L-2-amino-thiazoline-4-carboxylic acid hydrolase is an enzyme, and here it is the target for a helical minibinder of 70 residues. The site combines a helical surface rich in positive charge with neighboring strands and a loop.

The target sequence: MGKYPELESLSKEELIEIIVDEAKNWLAHDGLWFQAVERHFGLETAIKLDEEAWKDFTVIEANRIKKRLNLPENGGLDALEKALNFRMYRRINDQIIERVDENILVLKMINCRVQAARERKKMDFFPCKSVGIIEYSYFAKAIDSRIETEVIKCPPDDIKNSGFYCAWKFVLNK

The starting binder: PKKISVEEVDAYMAEHPDVKARLIELYALGEDYDDKGDDARLDATVDEIKAIAKENDIHLFYLNRYMQDV

A model of the two together, with the target as the first chain:
Amino acid sequence: MGKYPELESLSKEELIEIIVDEAKNWLAHDGLWFQAVERHFGLETAIKLDEEAWKDFTVIEANRIKKRLNLPENGGLDALEKALNFRMYRRINDQIIERVDENILVLKMINCRVQAARERKKMDFFPCKSVGIIEYSYFAKAIDSRIETEVIKCPPDDIKNSGFYCAWKFVLNK
Amino acid sequence: PKKISVEEVDAYMAEHPDVKARLIELYALGEDYDDKGDDARLDATVDEIKAIAKENDIHLFYLNRYMQDV
Repeated sequence: MGKYPELESLSKEELIEIIVDEAKNWLAHDGLWFQAVERHFGLETAIKLDEEAWKDFTVIEANRIKKRLNLPENGGLDALEKALNFRMYRRINDQIIERVDENILVLKMINCRVQAARERKKMDFFPCKSVGIIEYSYFAKAIDSRIETEVIKCPPDDIKNSGFYCAWKFVLNK
Repeated sequence: PKKISVEEVDAYMAEHPDVKARLIELYALGEDYDDKGDDARLDATVDEIKAIAKENDIHLFYLNRYMQDV
């Protein structure tokens, strides 16, 4: 009997549902924490603190993924593509990853839970770009230090006709 | 092929008023469940919206854009 007998009694399908629920719980806590800071200190402060948290969190997440999947250090865009499929946001959002060529990988969020909720409420998009460039740049660098990250488009950029909520370009500089 | 613009979605909805009416209802329910914190019903509502988009060859991003202005 392992450390978690209650999980060992569940089917693979039930365990996957629990993993998805845990990602949703993380997002709910992250969002409620952000909103509490925003209520008390304003949006600019909330965004700045979120940037600081993401700078550290995204590296922690990348390192845990590298260990879990046994990814090589500096494993290039192949390692990055695998790692992007194991982020908690992969359980929450609908993403497409496109390998453009041997040196370029593109990530697109076809559906974003946060932005779609704001759309239903007739709200402006959340301005994710400043946090997002930190989030993805530090994640990619933790996978392979040769990877540079560029924003393709992300709010507050106009995404009206883009076909995605945000998109990021990863360039491997061999 | 999917409807991949707001204009294509609008043209499709003009020819399929039953689909449009159901989506208007679902988006309103989604907003209400979200405001109430009823995540289980919100998730089920979003899943139904996605199923309708798939059944009708509508790209979800452009459906969301269309429905914001309806």

On the target's helices, K24, R113, R120 and K121 supply positive charge, with the acidic E119 nearby. The strands contribute D94, I110, N111 and Y165, and the loop runs from I159 to F164. The binder's second and third helices face the basic residues, while its fourth lies along the strands and loop. All the structures and binding effects described here, however plausible, are computed and not measured.

The first variant changes the binder's N to R at position 64 and R to A at position 65, and it ranks far worse than the start. In the fourth helix, N64 hydrogen-bonds to target Y165, while R65 forms a salt bridge with target E119 and rests on F125. The variant has no reliable pose, so there are no new contacts to compare.

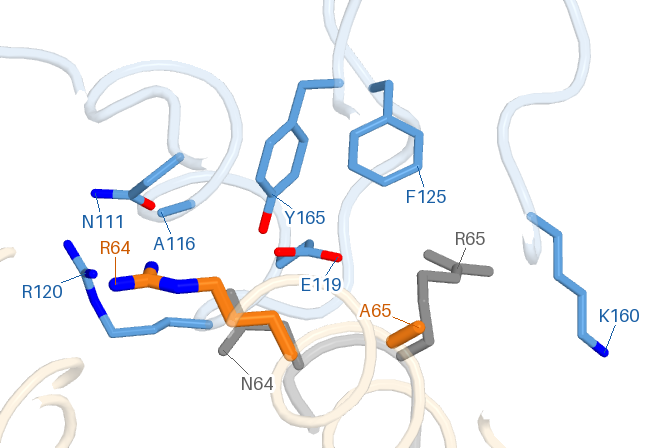
N to R at 64 and R to A at 65 near target E119, F125 and Y165, with old side chains gray, new ones orange and target residues blue. In every panel, a dashed line is a polar contact in that particular model; only those that persist from model to model count as bonds in the text.

With D to E at position 43, F to L at position 61 and Q to N at position 68, predicted affinity falls sharply. Binder D43 originally pairs with target K24 and R113, F61 nestles against the target loop and Y165, and Q68 meets target E119 and K122. Again the complex cannot be modelled with confidence. Leucine may be too small to replace the ring, but any of these changes could be responsible.

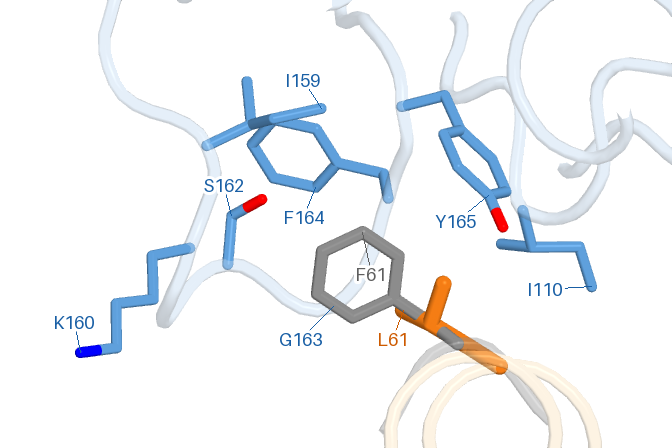
F to L at 61, beside target I159, G163, F164 and Y165.

Changing E to M at position 31, L to F at position 42 and R to E at position 65 scores above the start. In the second helix, M31 lies against target R120, where the glutamate lay against K121. In the third, F42 covers target R113 and R120, whereas leucine only grazed R120. Arginine's long stem and flat tip make a good surface for such side chains. E65 gives up the salt bridge and sits near the like charge of target E119, but it hydrogen-bonds to the backbone of N161. The three changes share the credit and are all carried forward as the running best.

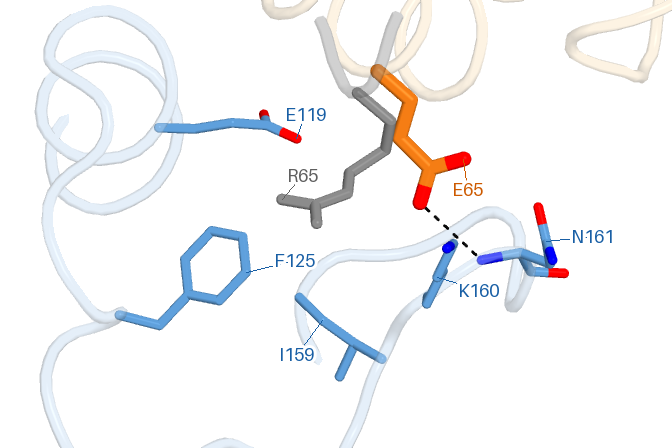
R to E at 65, with target E119, F125 and N161.

A variant with K to R at position 50 and F to Y at position 61 ranks worse than the running best. R50 keeps the salt bridge to target D94 and adds a hydrogen bond to the I92 backbone. Y61 gains backbone hydrogen bonds in the target loop but stops packing against I159, and its binder neighbor Y62 lets go of target N161. The new polar contacts may not repay the disturbed fit.

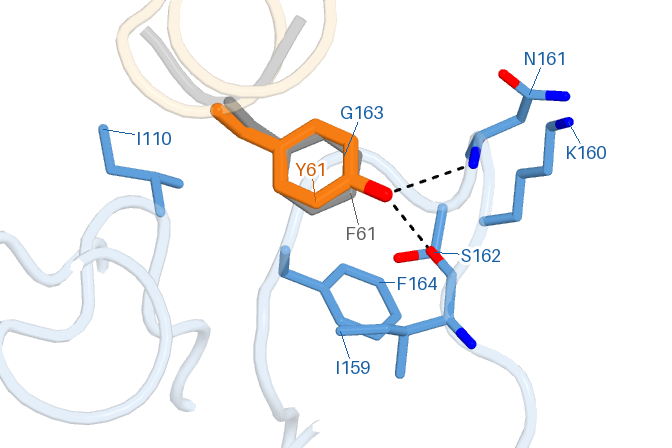
F to Y at 61, among target I110, I159, N161 and F164.

Predicted affinity holds about level with L to H at position 60 and E to Q at position 65, so neither is adopted. H60 hydrogen-bonds to target N111 where leucine leaned on it. Q65 keeps the bond to the target's N161 backbone and removes the like charge near E119, which suggests that a negative charge is not essential here.

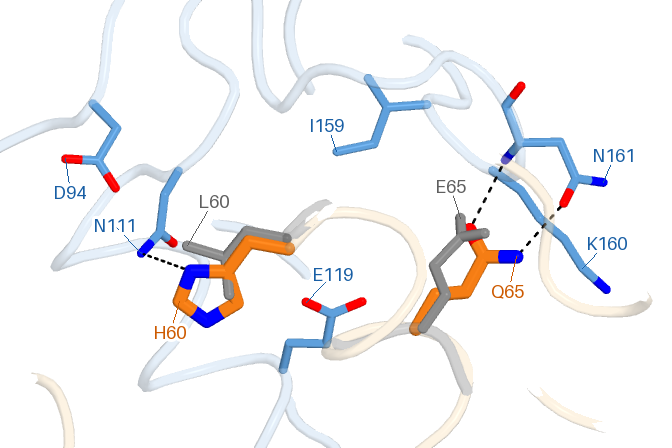
L to H at 60 and E to Q at 65, near target N111, E119 and N161.

Combining D to N at position 35, F to Y at position 61 and Y to H at position 62 scores far below the running best. Neutral N35 loses the salt bridge to target K121. Y61 no longer packs against target I159 or N161, and the shorter H62 loses tyrosine's hydrogen bonds to the N161 and G163 backbone. Both sides of the interface thin out, which probably explains the size of the drop.

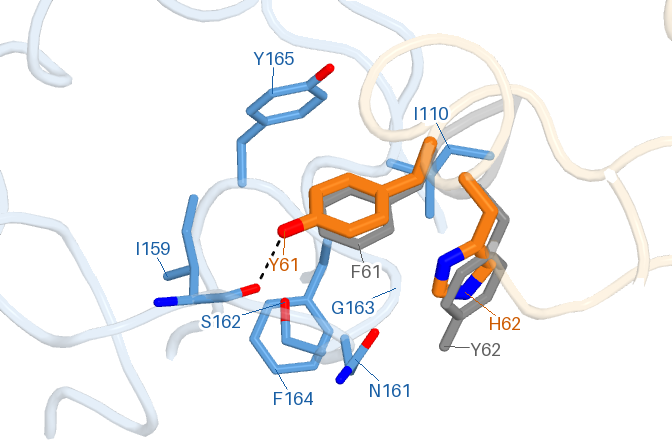
F to Y at 61 and Y to H at 62, along target I159, N161 and G163.

Next come L to P at position 60 and E to R at position 65, and predicted affinity falls. Proline leaves target N111 and only brushes I110. Arginine restores the salt bridge to target E119 and reaches K160, but the hydrogen bond to N161 goes. An opposite charge beside E119 is apparently no guarantee of a gain.

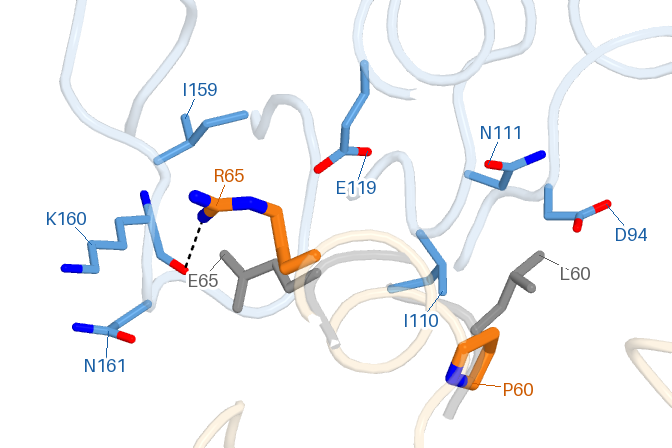
L to P at 60 and E to R at 65, with target I110, E119, K160 and N161.

The variant carrying G to D at position 30, D to W at position 39 and T to D at position 45 ranks worse. All three positions start at the fringe of the interface. D30 gains a salt bridge to target R120, W39 hardly reaches R113, and D45 makes no lasting contact. Meanwhile binder F42 comes off R120, perhaps costing more than the new charge pair provides.

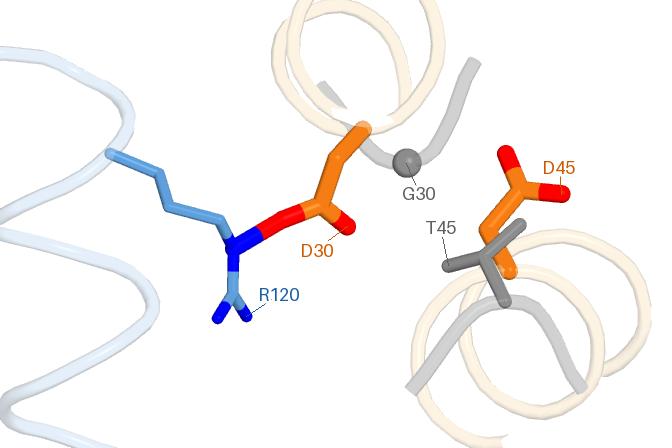
G to D at 30 and T to D at 45, around target R120.

Predicted affinity drops steeply with Y to F at position 27, F to R at position 61 and N to D at position 64. F27 rests on target R120 as tyrosine did. R61 pairs with target E119 but loses I159 and N161. D64 keeps the bond to target Y165 and pairs with R120, yet loses a bond to N111 and brings negative charge near E119. Binder F42 also leaves R120, so salt bridges again seem a poor trade for packing.

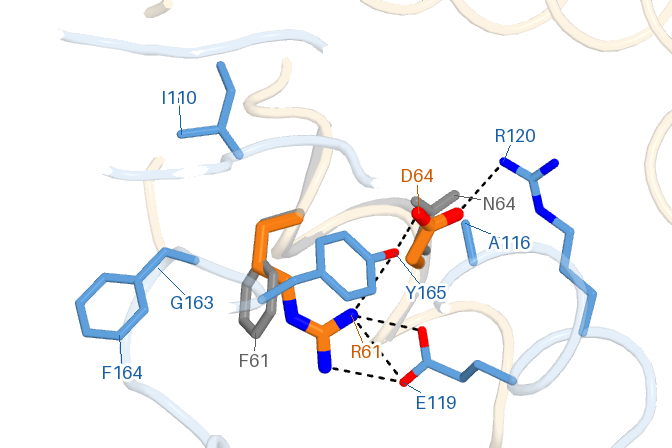
F to R at 61 and N to D at 64, near target E119, R120 and Y165.

Pairing L to P at position 60 with Y to F at position 62 ranks about even with the running best, which stays in place. This time proline fits against target I110 and N111. F62 still lies on target N161 and G163, without tyrosine's hydrogen bonds. The ring may therefore matter more than its hydroxyl, although new backbone bonds from binder F61 and Q68 could be compensating.

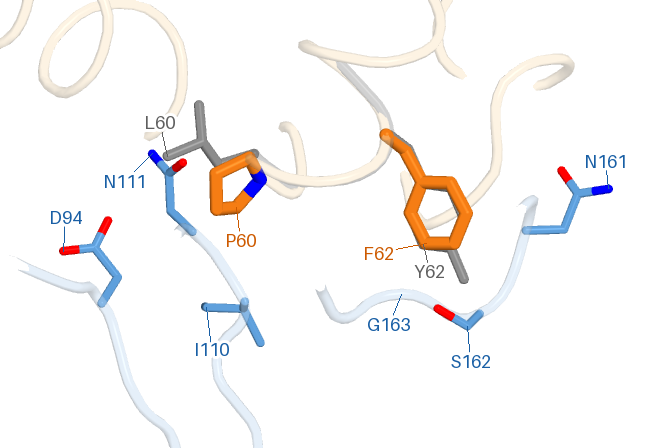
L to P at 60 and Y to F at 62, against target I110, N111, N161 and G163.

With D to Y at position 43 and I to Y at position 49, predicted affinity rises sharply. In the third helix, D43 formed salt bridges with target K24 and R113. Y43 instead lies against both and hydrogen-bonds to R113, while binder D34 shifts from target K121 to pair with R113 and R120. Position 49 goes from grazing target R120 to no stable contact. That makes Y43 the likelier contributor, though it is not tested alone. Both changes join the running best.

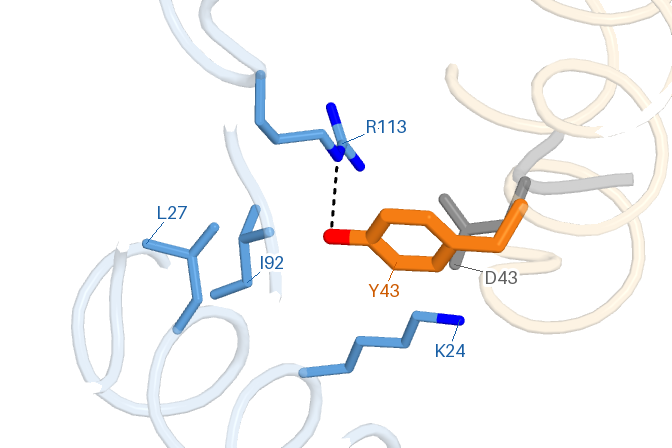
D to Y at 43, with target K24, L27, I92 and R113.

Changing D to W at position 35 and F to Y at position 61 scores far below this new running best. Tryptophan cannot make the aspartate's salt bridge to target K121, and tyrosine adds a polar group to the ring that sits against the target loop. No trustworthy pose emerges to show which matters more.

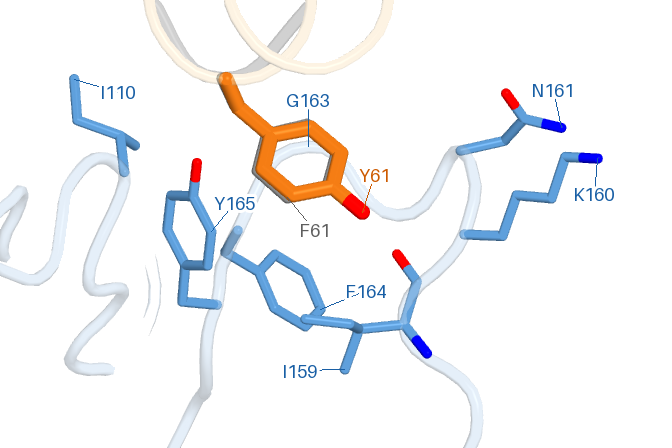
F to Y at 61, with the variant laid onto the earlier design's pose near target I159, F164 and Y165.

A variant with D to E at position 34, Y to N at position 43 and E to R at position 65 ranks much worse. E34 pairs with target R120 but no longer R113. N43 hydrogen-bonds to target K24 and R113, yet neither it nor binder F42 now packs against R113. R65 again exchanges target N161 for E119. Uncovering R113 is a plausible part of the loss.

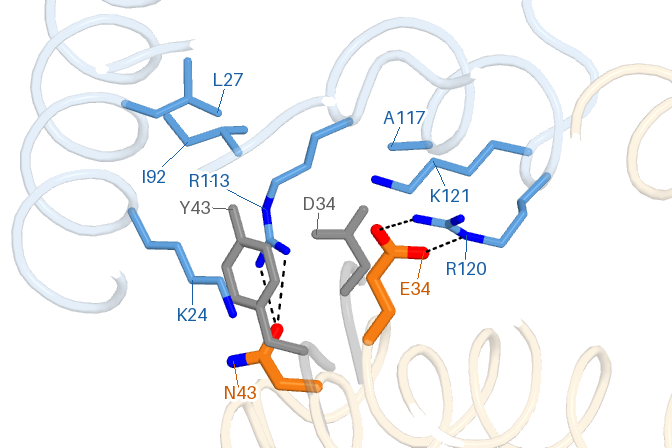
D to E at 34 and Y to N at 43, near target K24, R113 and R120.

Predicted affinity falls a long way with F to L at position 42, L to V at position 60 and E to D at position 65. L42 loses target R113 and scarcely meets R120, and binder D34 and D39 lose their salt bridges to R113. V60 still touches target N111. The shorter D65 pairs with target K160, but it sits near E119 and loses the N161 bond. The pattern fits a role for the ring at 42 without isolating it.

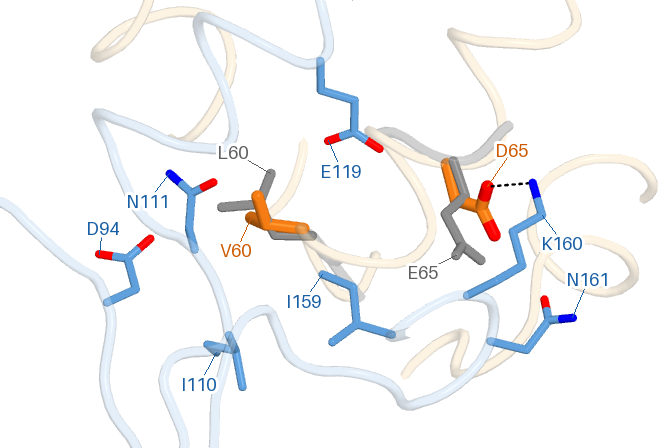
L to V at 60 and E to D at 65, with target N111, E119, K160 and N161.

Swapping M to Y at position 31 and L to V at position 60 also ranks far worse. Methionine lay against target R120 and K121, and leucine against N111, but neither replacement holds a consistent contact. Binder D35 and F42 lose their grip on K121 and R120 as well. A rigid ring may not settle where flexible methionine does.

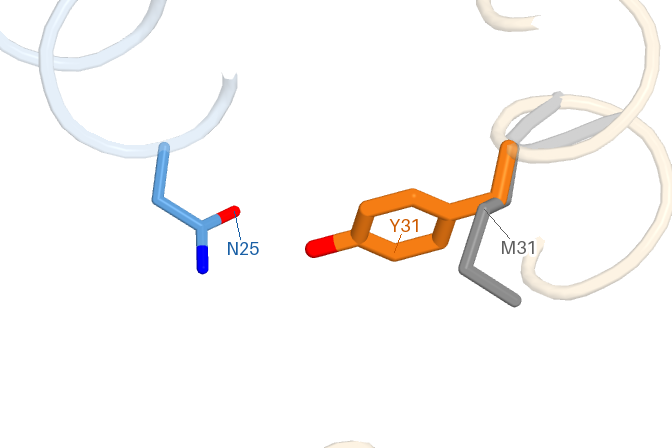
M to Y at 31, with the old binder laid onto the new pose and target N25 drawn.

The combination of K to I at position 3 and Y to F at position 27 scores well below the running best. Position 3, in a binder loop, has no persistent target contact either way, and F27 still rests on target R120. Binder M31 slips off target K121 and F61 off I159, but the contacts do not really explain so large a drop.

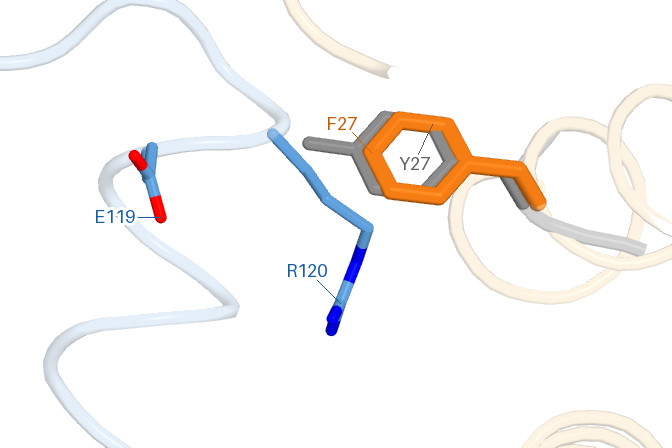
Y to F at 27, beside target E119 and R120.

With K to L at position 50 and F to R at position 61, predicted affinity falls heavily. Leucine loses the salt bridge to target D94. R61 finds target E119 and keeps G163, F164 and Y165, but once more abandons I159 and N161. Both the lost charge pair and the poorer fit to the loop are likely costs.

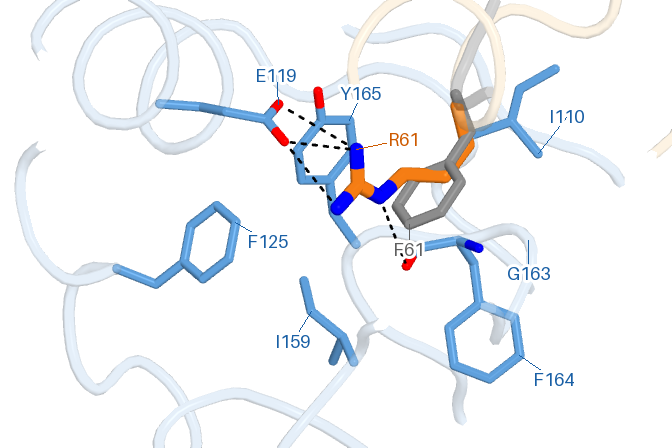
F to R at 61, among target E119, I159, F164 and Y165.

The best design overall has five changes: E to M at 31, L to F at 42, D to Y at 43, I to Y at 49 and R to E at 65. It ranks far better than the start, and its interface is predicted with confidence.

Its sequence: PKKISVEEVDAYMAEHPDVKARLIELYALGMDYDDKGDDARFYATVDEYKAIAKENDIHLFYLNEYMQDV

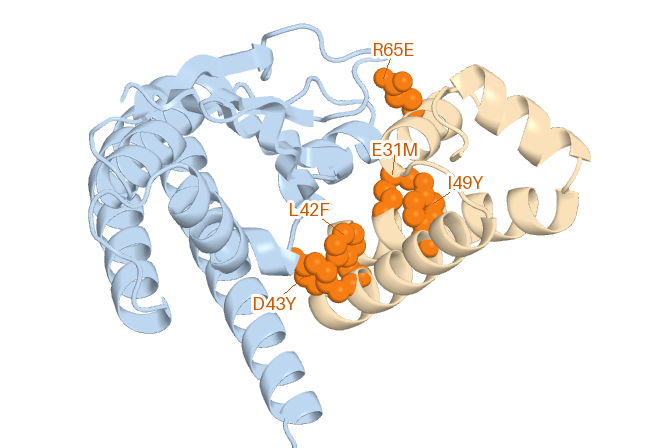
The final complex, with the target pale blue, the binder pale orange and side chains that differ from the start as orange spheres.

Against the target's K24, R113, R120 and K121, the predictions favor side chains that cover the basic residues: tyrosine at binder positions 27 and 43, methionine at 31 and phenylalanine at 42. Aspartates at 34, 35 and 39 supply the countercharge, and lysine at 50 pairs with target D94.

At the target loop and Y165, they favor phenylalanine at binder position 61, tyrosine or phenylalanine at 62, asparagine at 64, and glutamate or glutamine at 65 to reach the N161 backbone. Position 60 is more tolerant, with leucine, histidine and proline each appearing in variants that hold their rank.

The predictions argue against replacing F61, shrinking the rings at 42 and 43, removing the charge at 35, or using phenylalanine at 27 or valine at 60, though these changes are only ever tested alongside others. Above all, they discourage adding a salt bridge at the expense of close packing.